A nanobody against 2-amino-4-hydroxy-6-hydroxymethyldihydropteridine pyrophosphokinase

The starting design was a nanobody of 119 residues that sat with all three of its complementarity-determining regions (CDRs) against the target, 2-amino-4-hydroxy-6-hydroxymethyldihydropteridine pyrophosphokinase. All structures and outcomes described here were predicted by a structural model and, though plausible, have not been checked by experiment. Residues are numbered sequentially along each chain, not by an antibody scheme.

Target sequence: MNNIAYIALGSNIGDRETYLRQAVALLHQHAAVTVTKVSSIYETDPVGYEDQAQFLNMAVEIKTSLNPFELLELTQQIENELGRTREVRWGPRTADLDILLFNRENIETEQLIVPHPRMYERLFVLAPLAEICQQVEKEATSAETDQEGVRVWKQKSGVDEFVHSES

Starting design: QGQLVESGGGLVQPGGSLRLSCADAGSFFRYNRYAWYRQAPGKERELVARINLFGETDYADFVKGRFTISRDNAKSTLYLQMNSLKPEDTAMYYCARIRYYLGEEELYWGQGTRVTVSA

A model of the two together, with the target as the first chain:
């Protein structure tokens, strides 16, 4: 596996933590993907959407033999699998998986933009990402946020805890 | 120039029908959500219909059962069947690909196809 990628995971519906853990497990069990780092889970207050549940957000580092578009397809398959029990028809899925970084590449196509410019404007992305990615300066995630209400929900305890949390 | 290409617009009499098509050349059609929007001269662009990746649909109130949105994943094509057309339906019709990135909705537009319903 010669590629390193970072994926943001989010959930705001149902048992949010369980959906995040299931998404990480589905990534990790894939033959072409190994999850190598997981971040803490963060909770974000809804902005302008008072009737929505708060998001839980995290990031993972993976090693993969997949190219960026194959990885995108995998993330979409996982979202579909976890989203078959539909609670919101037109919002984010039960679990959202978004590719943040792929190696040090710039990808700008109609299907995939990596890095996406909006990721650098979102503390709920940068905070978990900075825990696991050397490419992100921790100083950029400190006092200069334009997003409020982002807090640690659960401290990270490692990949094994995330993928072996039965019972 | 986007990859979304609308077709099927034209001039039609009141009460007539048109079928609009929107080809999305990407390999990810089956994972995307789509919508039709329209814009009459001097007005804001407004939602007509939308369809998610599971085929579930939602329609603007003014449609009142006259239009049907559908998708053909094998052909990577979105459709809008427009029946019982009225002069008020005269507009430029746009196909939109809907993506969610970091929990936020992003719309990617086609060039549009003109529908004229002459009274």
């Amino acid at each position: 596996m010669n590629n390193i990628a970072y994926i943001a995971l989010g959930s705001n519906i149902g048992d949010r933590e369980t959906y995040l853990r299931q998404a990480v497990a589905l990534l990790h069990q894939h033959a072409a993907v190994t999850v190598t780092k997981v971040s803490s889970i963060y909770e974000t207050d809804p902005v302008g959407y008072e009737d929505q549940a708060q998001f839980l957000n995290m990031a993972v580092e993976i090693k993969t033999s997949l190219n960026p578009f194959e990885l995108l397809e995998l993330t979409q398959q996982i979202e579909n699998e976890l989203g078959r029990t539909r609670e919101v028809r037109w919002g984010p899925r039960t679990a959202d998986l978004d590719i943040l970084l792929f190696n040090r590449e710039n990808i700008e196509t109609e299907q995939l933009i990596v890095p996406h410019p909006r990721m650098y404007e979102r503390l709920f992305v940068l905070a978990p990402l900075a825990e696991i990615c050397q490419q992100v300066e921790k100083e950029a995630t400190s006092a200069e946020t334009d997003q409020e209400g982002v807090r640690v929900w659960k401290q990270k305890s490692g990949v094994d805890e995330f993928v072996h949390s039965e019972s | 120039q986007g990859q979304l290409v609308e077709s099927g617009g034209g001039l039609v009499q009141p009460g007539g029908s048109l079928r609009l098509s929107c080809a999305d050349a990407g390999s990810f059609f089956r994972y995307n959500r789509y919508a039709w929007y329209r814009q009459a001269p001097g007005k804001e662009r407004e939602l007509v219909a939308r369809i998610n990746l599971f085929g579930e649909t939602d329609y603007a109130d003014f449609v009142k059962g006259r239009f049907t949105i559908s998708r053909d994943n094998a052909k990577s094509t979105l459709y809008l069947q427009m029946n019982s057309l009225k002069p008020e339906d005269t507009a430029m019709y746009y196909c939109a690909r809907i993506r969610y990135y970091l929990g936020e909705e992003e719309l990617y537009w086609g060039q549009g196809t003109r529908v004229t319903v002459s009274a």

In CDR1, Phe28 and Tyr31 lay on the target helix that carries Glu73. In CDR2, Arg50, Asn52 and Asp58 gathered around Trp90 in a target loop. CDR3 placed Tyr101 and Leu102 against the target strand bearing Asp98, while its Glu104 and Glu106 formed salt bridges with the target's Arg118. Each new design was made by swapping residues in the best one so far, called the working design.

The first design carried F28D in CDR1 and was a poorer predicted binder than the start. Phe28 had rested against the target's Phe69, Leu72, Glu73 and Gln111. The aspartate variant could not be placed reliably, so its contacts were unknown, but a small charged group was probably ill suited to a partly hydrophobic patch beside a glutamate. The swap was dropped.

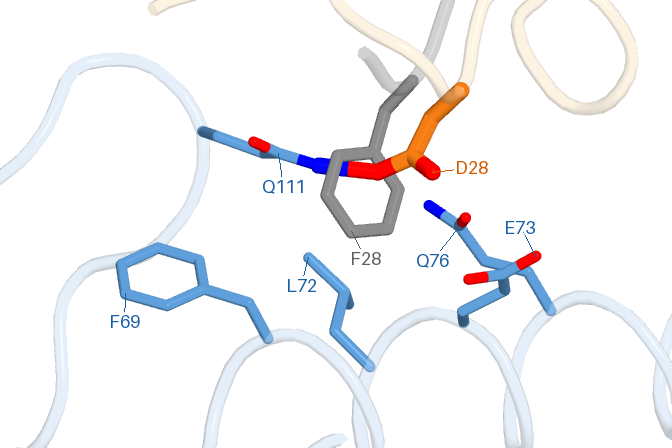
F28D near target Phe69, Leu72, Glu73, Gln76 and Gln111, with the old side chain in gray, the new one in orange and target residues in blue. Dashes in these pictures mark polar contacts in a single prediction; a bond that most other predictions lack is treated as absent in the text.

With N32S, also in CDR1, predicted binding was weaker. Asn32 had made no consistent contact with the target, and the serine variant yielded no trustworthy complex, so contacts did not explain the result. The starting sequence remained the working design.

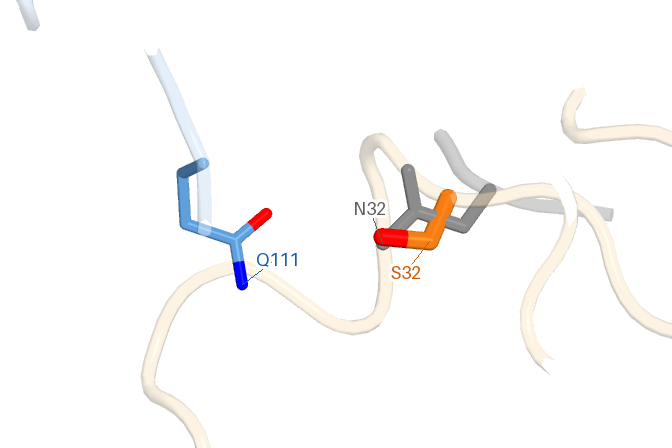
N32S, shown with target Gln111.

The CDR2 swap L53S came out ahead in the prediction. Leu53 had leaned on the target's Arg93, whereas Ser53 formed a hydrogen bond to Asn80 on a target helix. The binder's neighboring Phe54 now settled against target Asn80 and Arg84, and its Tyr100 took up contact with Arg93. A small polar residue may have let CDR2 fit more closely against the helix. L53S was carried forward.

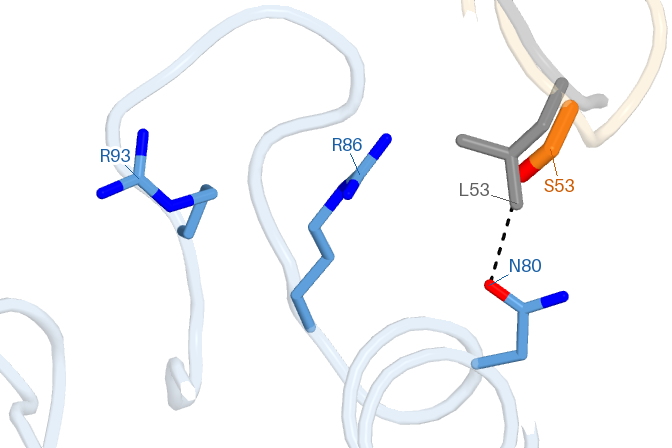
L53S among target Asn80, Arg86 and Arg93.

N32S was then made on this new background, and the design came out behind in the prediction. Neither asparagine nor serine engaged the target steadily, but contacts shifted elsewhere. The binder's Tyr31, Arg33 and Thr57 gained interactions, while its Arg30 lost a salt bridge to target Glu73 and its Tyr100 left target Arg93. Asn32 may therefore have acted indirectly, by shaping CDR1, and it was retained.

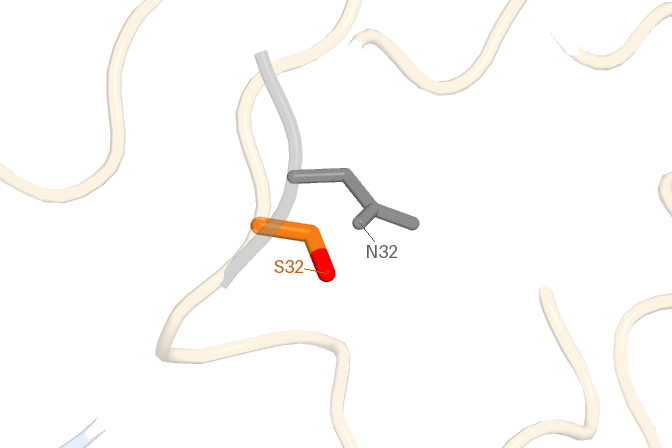
N32S, with no target residue near enough to be drawn.

Combining E56S+E106D, in CDR2 and CDR3 respectively, gave a better predicted binder. Glu56 had formed salt bridges with the target's Arg86 and Arg89, whereas Ser56 only grazed Glu87, Val88 and Arg89. The shorter Asp106 kept the salt bridge to target Arg118 but gave up a hydrogen bond to His116. Meanwhile, the binder's Tyr100 gained contact with target Asp96, and its Leu102 with target Leu100 and Arg122. Smaller side chains may have allowed CDR3 to seat better, although neither swap could be credited alone. Both entered the working design.

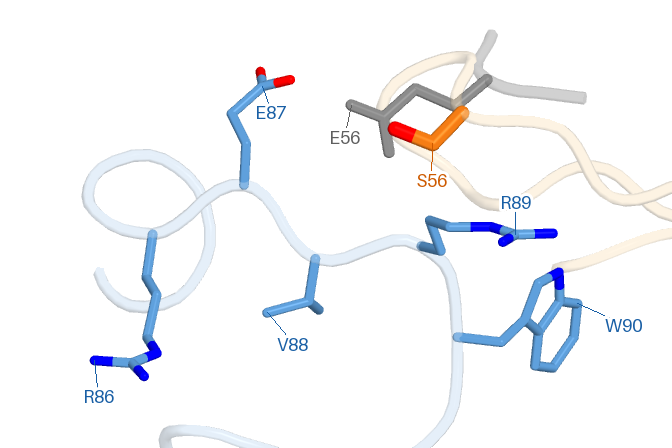
E56S beside the target stretch from Arg86 to Trp90.

Predicted binding was stronger with Y101F in CDR3. Tyr101 had touched the target's Asp98 and His116, with hydrogen bonds to the Ile99 backbone and, through its own backbone, to Arg118. Phe101 lacked those bonds but nestled among Asp98, Leu100, His116, Arg118, Met119 and Val125. Removing the hydroxyl plausibly suited this partly hydrophobic pocket. Among other shifts, the binder's Leu102 traded contacts with target Arg118 and Arg122 for Phe124, and its Arg33 gained a hydrogen bond to the backbone of target Gly91. The working design now held L53S+E56S+Y101F+E106D.

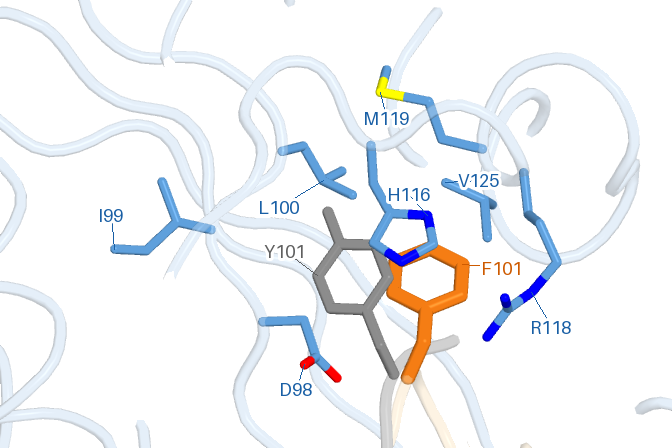
Y101F surrounded by target Asp98, Ile99, Leu100, His116, Arg118, Met119 and Val125.

R33Y in CDR1 left predicted binding about the same. Arg33 had lain against the target's Trp90 and bonded to the Gly91 backbone, but it also brought a positive charge close to Arg93. Tyr33 kept the Trp90 contact, rested on Arg93 and formed hydrogen bonds to Glu87 and Arg93. Relief of the repulsion may have been offset by loss of the Gly91 bond and of packing between binder Leu102 and target Asp98. The working design kept arginine.

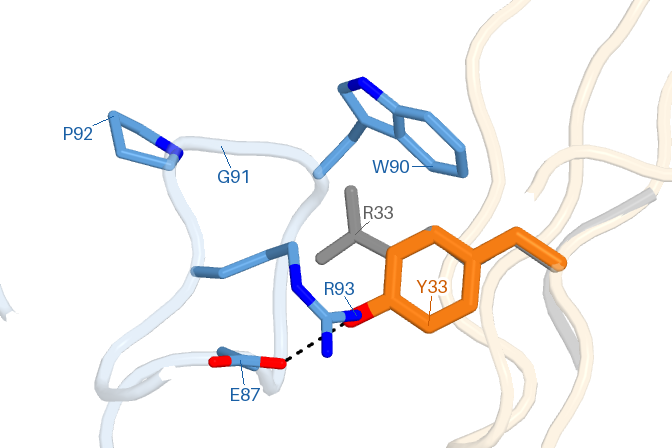
R33Y next to target Glu87, Trp90, Gly91, Pro92 and Arg93.

Applied to this working design, F28D produced a far poorer predicted binder. The phenyl ring had covered the target's Leu72, Glu73 and Gln111, whereas Asp28 reached only Gln76, to which it formed a hydrogen bond. The binder's Tyr31 also lost its packing against Glu73. Together with the earlier F28D design, this suggested that the patch favored a broad nonpolar surface over a carboxylate.

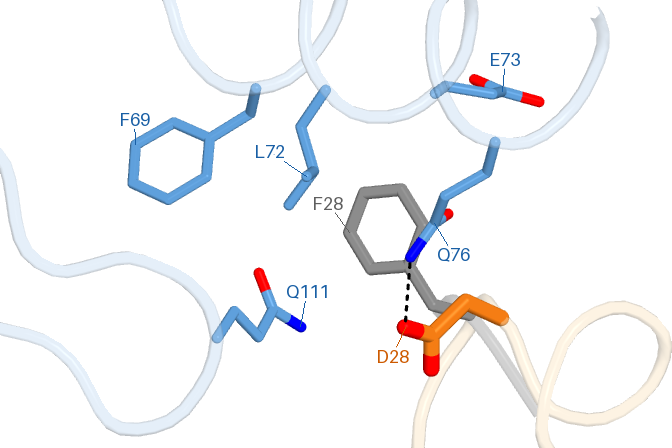
F28D, shown with target Phe69, Leu72, Glu73, Gln76 and Gln111.

The design with I98P in CDR3 fell far behind in the prediction. Ile98 had merely brushed the target's Trp90, and no dependable placement emerged for the proline variant. So slight a contact hardly accounted for the loss. Proline restricts the backbone and lacks an amide hydrogen, so it may have distorted the base of CDR3.

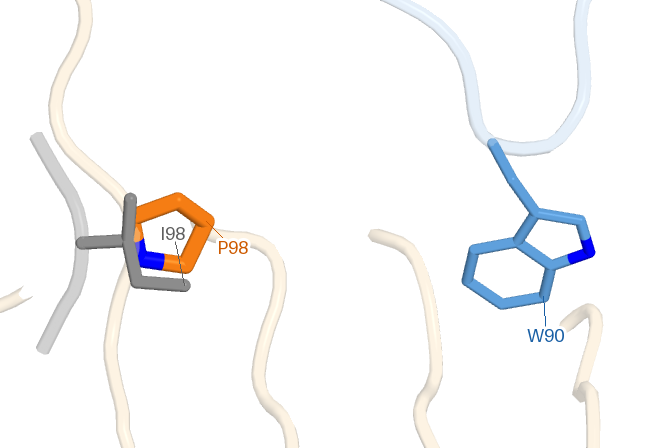
I98P near target Trp90.

R50L in CDR2 made predicted binding much weaker. Leucine still touched the target's Trp90, as arginine had, but the surrounding contacts loosened. The binder's Asn52 came away from Trp90, and its Arg33 and Ser56 lost hydrogen bonds to the target backbone at Gly91 and Val88. Arg50 seemed to organize the grip on this loop in a way that a hydrophobic contact alone could not, and it stayed.

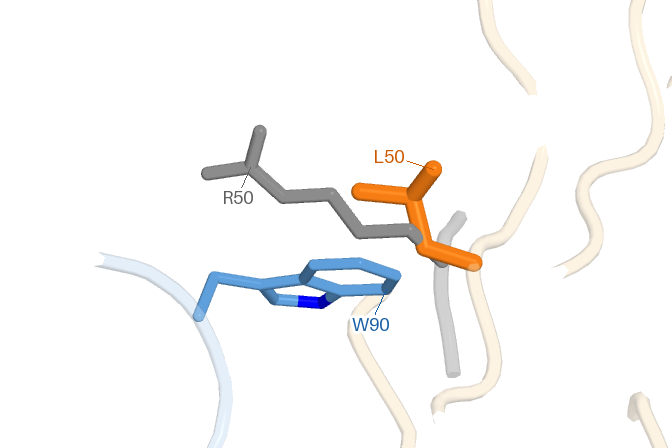
R50L beside target Trp90.

The CDR3 pair F101W+L102N was a far poorer predicted binder than the working design. Trp101 remained in the pocket and formed a hydrogen bond to the target's Asp98, but it touched Arg122 and Phe124 in place of Leu100 and Met119. Leu102 had lain against target Ala8, Leu9, Asp98 and Phe124. Asn102 instead met Phe55 and Phe124, bonded to Asn57, and moved its backbone hydrogen bond from Asp98 to Asp96. The bulkier ring, the loss of leucine's hydrophobic surface, or both could have been responsible.

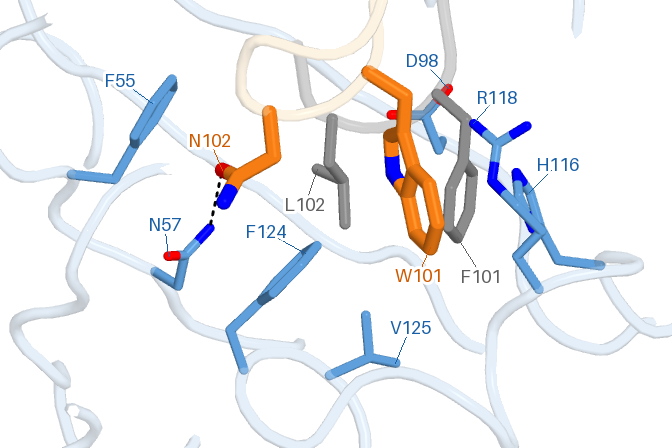
F101W+L102N among target Phe55, Asn57, Asp98, His116, Arg118, Phe124 and Val125.

With R99Y in CDR3, the design came out far behind in the prediction. Arg99 had donated a hydrogen bond to the backbone of the target's Gln111. Tyr99 lay against Gln111 and Leu112 and bonded to the Ile113 backbone instead. The binder's Phe28 and Glu104 gained packing, but its Tyr31 lost target Asn80 and its Arg33 lost the Gly91 bond. The rigid ring may have nudged the nanobody into a less favorable position despite the new contacts.

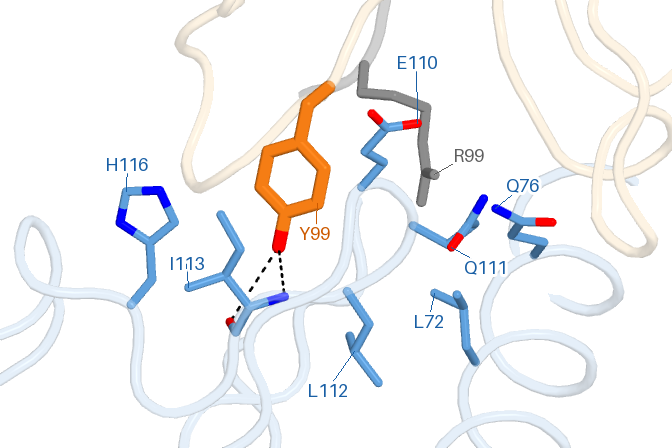
R99Y with the target stretch from Glu110 to Ile113 and nearby Leu72, Gln76 and His116.

Predicted binding was much weaker with R50T in CDR2. Unlike arginine, the short threonine had no lasting contact with the target, and the binder's Arg33 and Asn52 both parted from target Trp90. The bond from Arg33 to target Gly91 disappeared as well. Since leucine had caused similar losses, the reach and polar tip of Arg50 probably supported its neighbors.

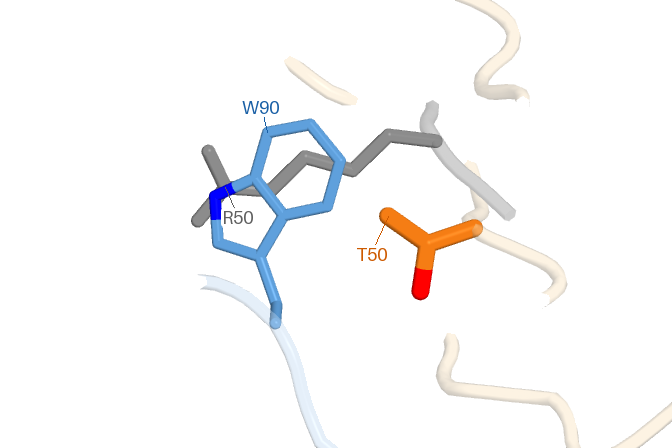
R50T, shown with target Trp90.

R99I+E104Q, both in CDR3, gave a far poorer predicted binder. Its position on the target was too uncertain to assign contacts. Isoleucine has no side-chain donor to replace the bond from Arg99 to target Gln111, and neutral glutamine cannot reproduce the salt bridges from Glu104 to target Arg118 and Arg122. Either loss might have mattered, and the design did not separate them.

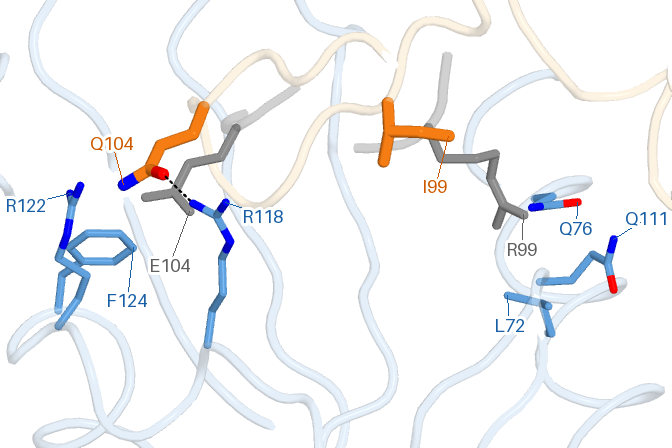
R99I+E104Q with target Leu72, Gln76, Gln111, Arg118, Arg122 and Phe124.

The CDR3 swap Y100K left predicted binding much weaker. Tyr100 had rested against the target's Arg93. Lys100 touched target Asp96 and formed salt bridges with Glu79 and Asp98, but it also carried a positive charge close to Arg93. That repulsion, along with the cost of removing water from a charged group, may have outweighed the new pairings.

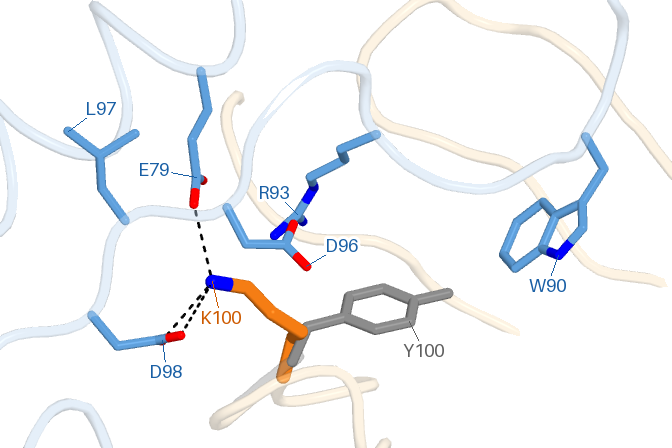
Y100K among target Glu79, Trp90, Arg93, Asp96, Leu97 and Asp98.

The design carrying R97L+Y100D in CDR3 came out far behind in the prediction. Arg97 had formed a salt bridge with the target's Glu110, which Leu97 scarcely reached. Asp100 replaced the aromatic packing on target Arg93 with a salt bridge. The binder's Arg99 gained contacts with target Glu110 and Gln111, while its Ser56 lost the bond to Val88. As with lysine, an ion pair may have been a poor substitute for the ring, although R97L could equally have caused the decline. Neither swap was kept.

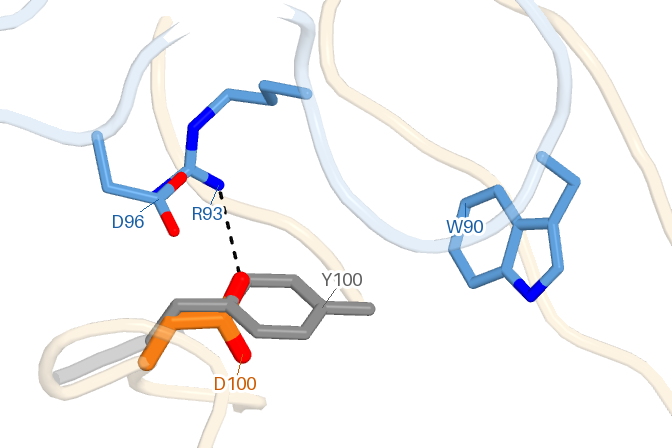
Y100D near target Trp90, Arg93 and Asp96.

The best design overall carried L53S+E56S+Y101F+E106D. It was a far better predicted binder than the start, and its interface was modelled with confidence.

Final sequence: QGQLVESGGGLVQPGGSLRLSCADAGSFFRYNRYAWYRQAPGKERELVARINSFGSTDYADFVKGRFTISRDNAKSTLYLQMNSLKPEDTAMYYCARIRYFLGEEDLYWGQGTRVTVSA

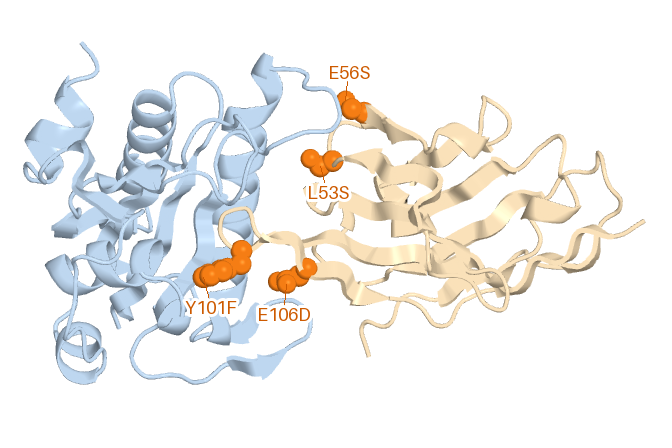
The whole final complex, with the target in pale blue, the binder in pale orange and the side chains that differ from the start as orange spheres.

Taken together, the predictions favored a CDR3 with a hydrophobic tip and charged flanks. Phenylalanine suited the pocket at binder position 101 better than tyrosine, with Leu102 beside it and the uncharged ring of Tyr100 on target Arg93. The binder's acidic Glu104 and Asp106 faced the target's Arg118, with Glu104 also reaching Arg122, and its Arg97 and Arg99 held target Glu110 and Gln111. The evidence for positions 97, 102, 104 and 106 came only from paired swaps.

Outside CDR3, the predictions favored Phe28 against the target helix, a small polar serine at 53 facing target Asn80, and Arg50 in the cluster around target Trp90. Ser56 was favored as part of a pair, and position 33 accepted arginine or tyrosine. The changes to avoid were aspartate at 28, serine at 32, leucine or threonine at 50, proline at 98, tyrosine at 99 and lysine, or possibly any charge, at 100, even where the new side chain offered an extra hydrogen bond or salt bridge.